The target was the DNA-binding transcriptional regulator YhcF (GntR family) from Dermacoccaceae, possibly a single domain of it.

Target sequence: MFIPQRNAAVAGENAKVFTIDRESAQPTYEQICDQVAEGVRAGDFVVGSKLPTVRGLAADLRIAPGTVAKAYTELERSGLIVTRGRAGTFICAGQDTAAEELERAARELVVRVRRWNPARADVLAVVEQALKQDGIN

Starting binder: SSEEDAEAMVLELKAAGGISLESFSAAELREEREIYRELKEKVAGRPEYNRILDQGIASVERELARQAQ

Nothing here was measured; every structure and outcome was computed by a prediction model.

The first candidate, with methionine in place of the binder's Ala16, was predicted to impair binding severely. From the first helix, alanine had nestled against the target's Arg55 and Pro65, whereas the variant could not be placed reliably. The spot probably lacked room for a long side chain.

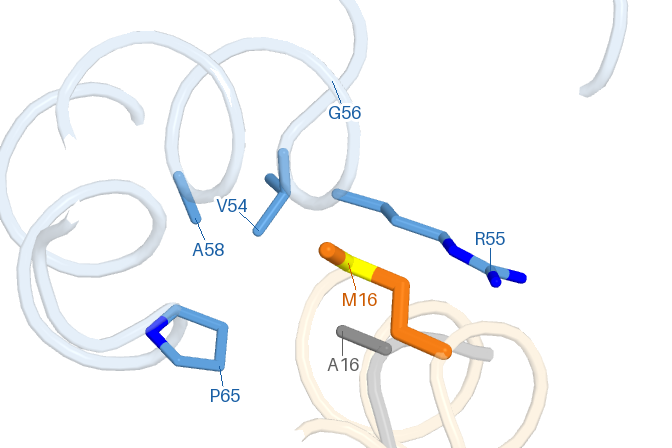
Methionine in place of Ala16, overlaid on the earlier pose, with the old side chain gray, the new one orange and target residues, including Arg55 and Pro65, blue. These views use one predicted model apiece and draw its polar contacts as dashes; some don't hold up in repeat predictions, and the text doesn't count them.

Arginine in place of Lys42, in the binder's second helix, left the prediction essentially unchanged. Both put a positive charge near the target's Arg77, so any repulsion presumably persisted. The starting design remained the incumbent.

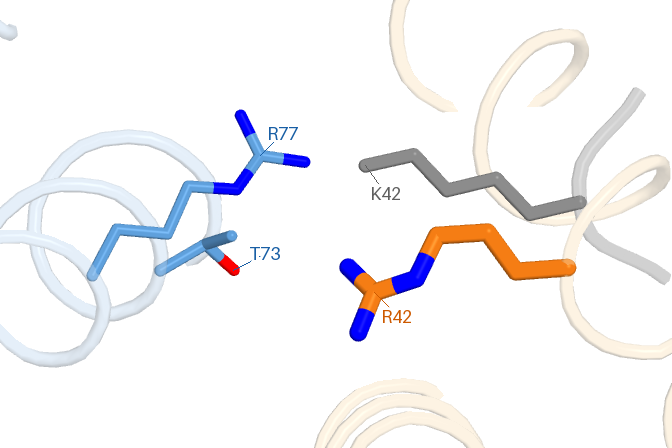
Arginine in place of Lys42, with the target's Thr73 and Arg77.

Glutamate in place of the binder's Gln55 came out ahead in the prediction and was carried forward. Neither residue made lasting contact with the target from this third-helix position, although the binder's Met9 gained packing against the target's Tyr72. The contacts offered no direct explanation.

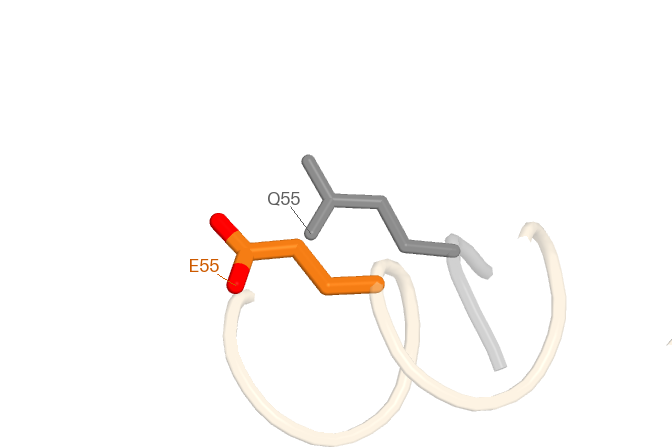
Glutamate in place of Gln55, with no target residue near enough to draw.

With methionine in place of Ala15, in the binder's first helix, the predicted effect was negative. Alanine had formed a backbone hydrogen bond with the target's Arg55, which methionine only grazed. The larger residue may have disturbed the close approach that bond required.

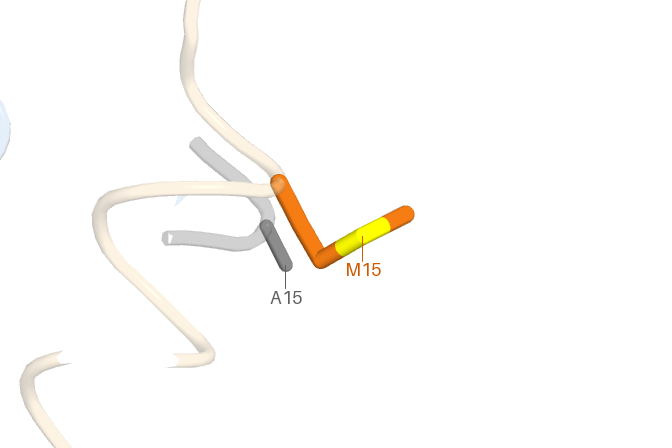
Methionine in place of Ala15, with no target residue within drawing range.

Leucine in place of the binder's Glu32 was predicted to weaken binding greatly, and left no dependable binding mode. This second-helix glutamate had lain against the target's Ala64, Pro65 and Gly66 and hydrogen-bonded to the backbone of Gly66 and Thr67. Exposed amide groups at the start of a helix suit a carboxylate, and leucine's side chain could not accept their hydrogen bonds.

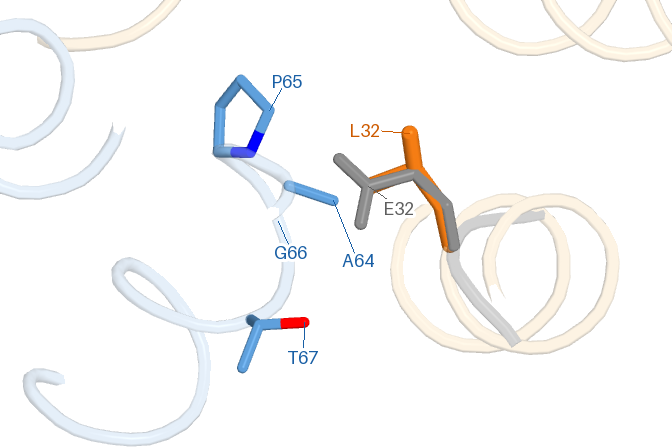
Leucine in place of Glu32, overlaid on the earlier pose, with target residues Ala64 to Thr67.

Tryptophan in place of the binder's Phe24 came out far behind in the prediction. Phenylalanine had reached from a loop to rest on the target's Ile63 and Ala64; with tryptophan, the complex became uncertain. Aromatic character was evidently insufficient, perhaps because the double ring was too broad.

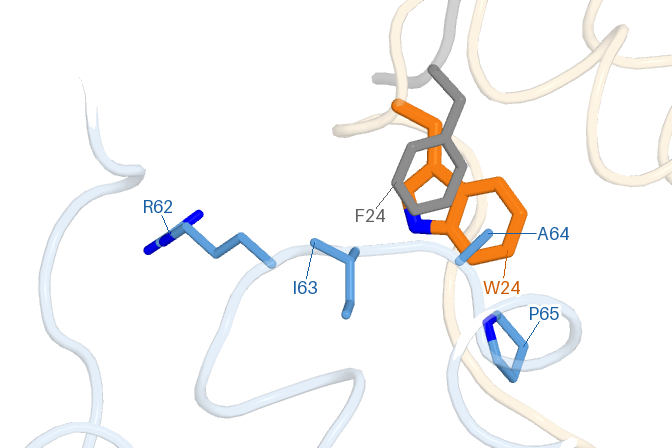
Tryptophan in place of Phe24, with target residues Arg62 to Pro65.

Histidine in place of Glu38, in the binder's second helix, was predicted to impair binding. The glutamate's salt bridge with the target's Lys70 disappeared, and histidine, usually neutral, found no steady partner. The binder's Met9 also lost its packing on the target's Tyr72, and Glu12 its hydrogen bond to the target's Val54 backbone. Losing the charge pair was the likeliest cause.

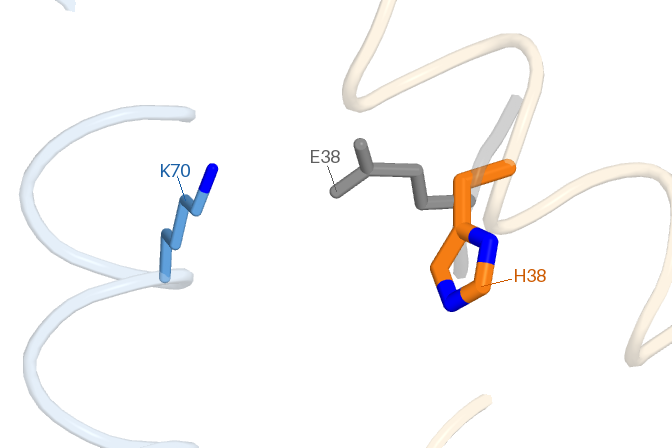
Histidine in place of Glu38, with the target's Lys70.

For tyrosine in place of the binder's Glu32, the predicted effect was strongly negative. As with leucine, no trustworthy arrangement succeeded the glutamate's contacts with target residues Ala64 to Thr67. Tyrosine can form hydrogen bonds, so the pair of results suggested a need for the carboxylate's charge and shape.

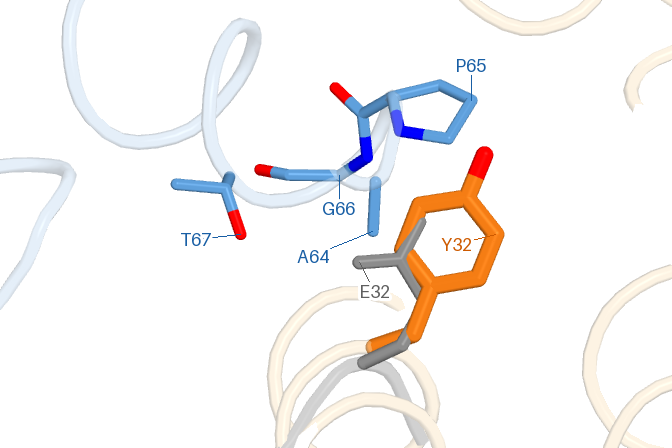
Tyrosine in place of Glu32, overlaid on the earlier pose, with target residues Ala64 to Thr67.

Lysine in place of Met9, in the binder's first helix, came out behind in the prediction. It kept methionine's packing on the target's Ala69 and Tyr72, and added contact with Thr73, a salt bridge with Glu76 and a hydrogen bond to Thr83. Stripping water from a charge beside nonpolar surface may have cost more than these interactions returned.

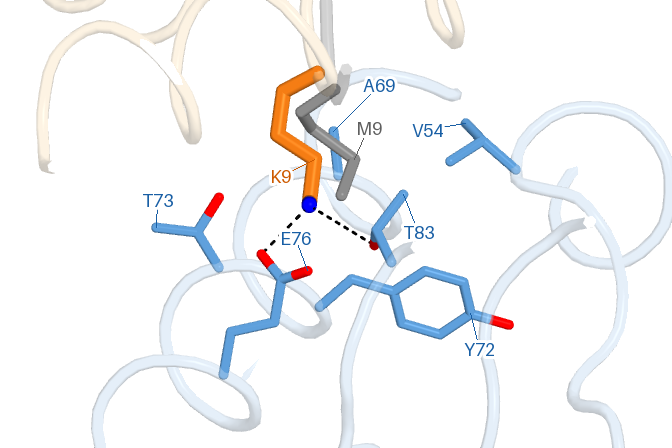
Lysine in place of Met9, with target residues including Ala69, Tyr72, Glu76 and Thr83.

Glutamine in place of the binder's Glu12 had a neutral predicted effect and was not retained. It still leaned on the target's Val54 from the first helix but lacked the hydrogen bond to that residue's backbone. The bond therefore appeared dispensable.

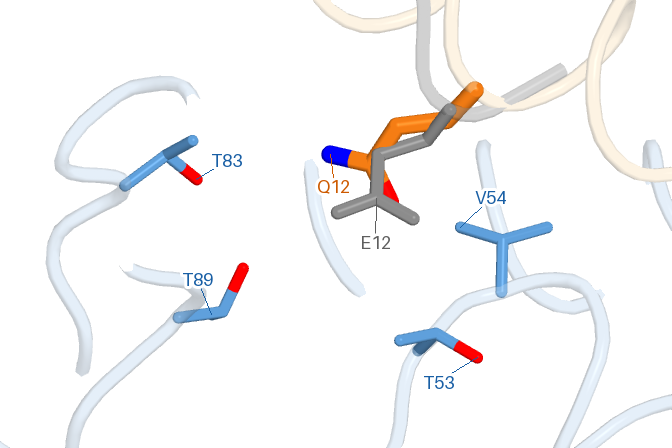
Glutamine in place of Glu12, with the target's Thr53, Val54, Thr83 and Thr89.

Tryptophan in place of the binder's Ala15 was predicted to weaken binding sharply. Where alanine had made its backbone hydrogen bond with the target's Arg55, the variant yielded no credible complex. Together with the methionine result, this suggested that bulk was poorly tolerated here.

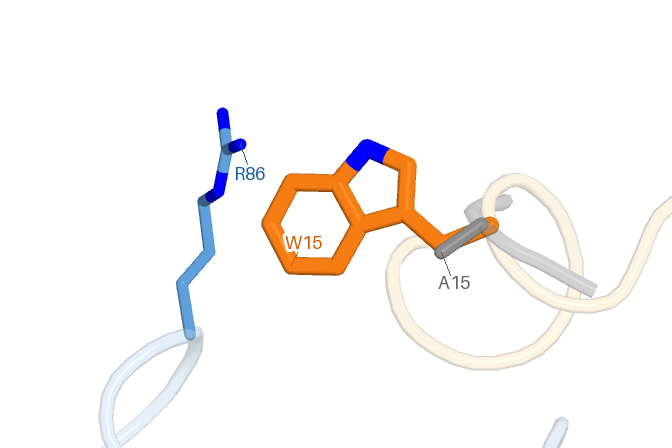
Tryptophan in place of Ala15, with the target's Arg86.

Phenylalanine in place of the binder's Leu39 was predicted to improve binding greatly, and this candidate became the incumbent. Leucine had made no consistent contact from the second helix, whereas the ring reached the target's Ala69. It probably filled a gap over that small nonpolar residue, beside the binder's Met9 and Leu13.

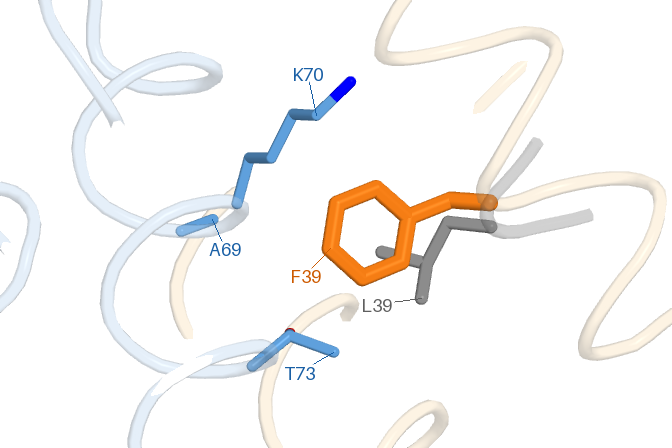
Phenylalanine in place of Leu39, with the target's Ala69, Lys70 and Thr73.

Lysine in place of Tyr36, in the binder's second helix, came out level in the prediction and was set aside. Tyrosine had merely brushed the target's Gly66, and lysine had no stable contact. Packing shifted elsewhere, including a loss between the binder's Glu32 and the target's Gly66 and a gain between the binder's Ala8 and the target's Thr83, with little net consequence.

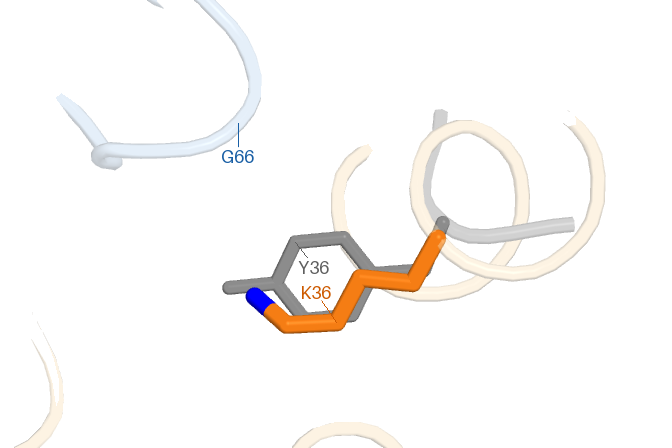
Lysine in place of Tyr36, with the target's Gly66.

With proline in place of the binder's Ala15, the predicted effect was negative. Alanine's contact with the target's Arg55, faint in this incumbent, vanished, while the binder's Ala16 and Ile19 lost packing on the target's Pro65 and Arg55, respectively. Proline may have distorted the helix. Like methionine and tryptophan, it seemed to upset a local geometry that alanine allowed.

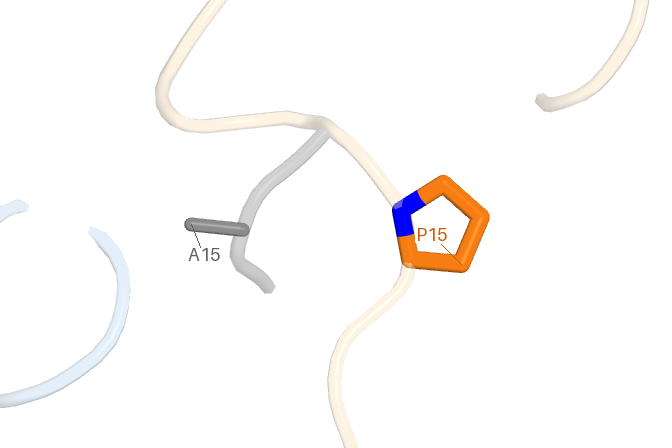
Proline in place of Ala15, with the old binder overlaid on the new pose and no target residue near enough to draw.

Phenylalanine in place of the binder's Asp5 was predicted to strengthen binding and was adopted. Early in the first helix, aspartate had sat against the target's like-charged Glu76. The ring spread over the target's helical Tyr72, Thr73 and Glu76 and its strand residues Ile81, Val82, Thr83 and Thr89. The binder's Ala8 and Glu12 gained packing on the target's Thr83 and Thr53, respectively, though Ile19 left the target's Pro65. Relieved repulsion and newly buried surface could both have contributed.

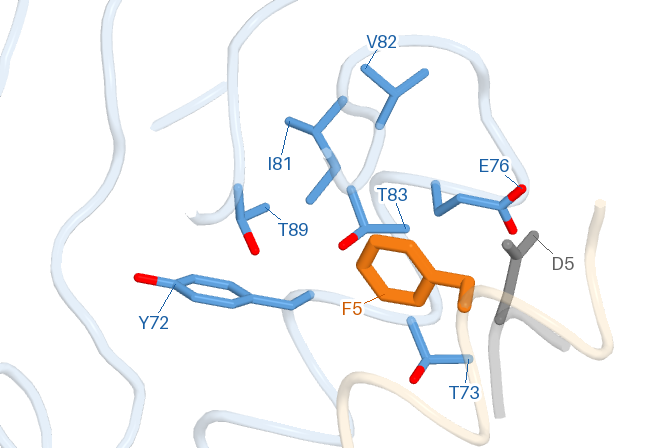
Phenylalanine in place of Asp5, with target residues including Tyr72, Glu76, Ile81 and Thr83.

Valine in place of Ile35, in the binder's second helix, made no appreciable predicted difference, so the incumbent stood. Both branched side chains rested on the target's Gly66 and Lys70, suggesting that isoleucine's extra carbon added little.

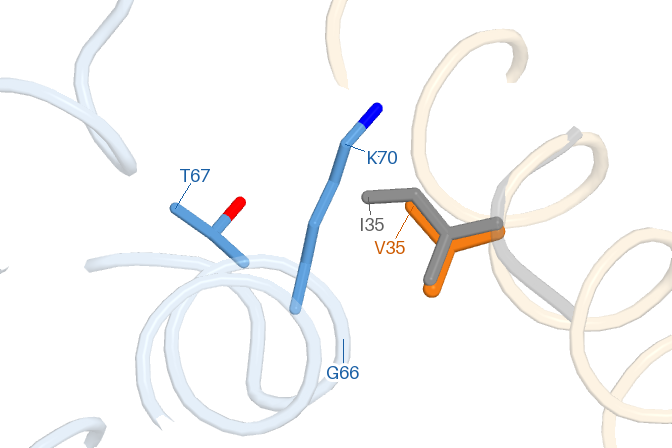
Valine in place of Ile35, with the target's Gly66, Thr67 and Lys70.

The best design overall combined three replacements: phenylalanine in place of Asp5, phenylalanine in place of Leu39 and glutamate in place of Gln55. It came out far ahead of the starting binder in the prediction, with a confidently modelled interface.

Final binder: SSEEFAEAMVLELKAAGGISLESFSAAELREEREIYREFKEKVAGRPEYNRILDEGIASVERELARQAQ

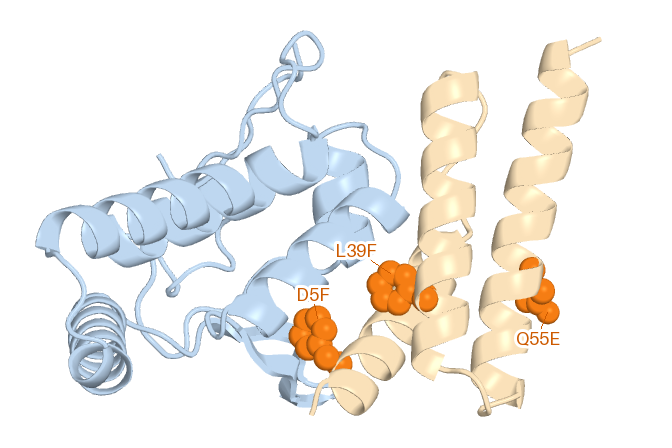
The final complex, with the target pale blue, the binder pale orange and side chains differing from the start as orange spheres.

The predictions favored nonpolar coverage of the target's helix running from Pro65 to Glu76. On the binder, that meant phenylalanine at position 39 over the target's Ala69, phenylalanine at 5 between that helix and the neighboring strands, and methionine rather than lysine at 9. Either isoleucine or valine served at 35.

They also favored acidic binder residues at 32, facing the target's Gly66 backbone, and at 38, paired with the target's Lys70. Glutamate at binder position 55 helped for reasons the contacts left unexplained. The binder's Glu28 salt bridge with the target's Arg22, and the packing of Leu13 and Ile19, were present but untested.

Near the target's Arg55 and its Ile63 to Pro65 stretch, the preference was for the existing fit: alanine at binder positions 15 and 16, and phenylalanine at 24. The changes to avoid, by these predictions, were added bulk at those sites, proline at 15, and loss of the carboxylate at 32 or 38.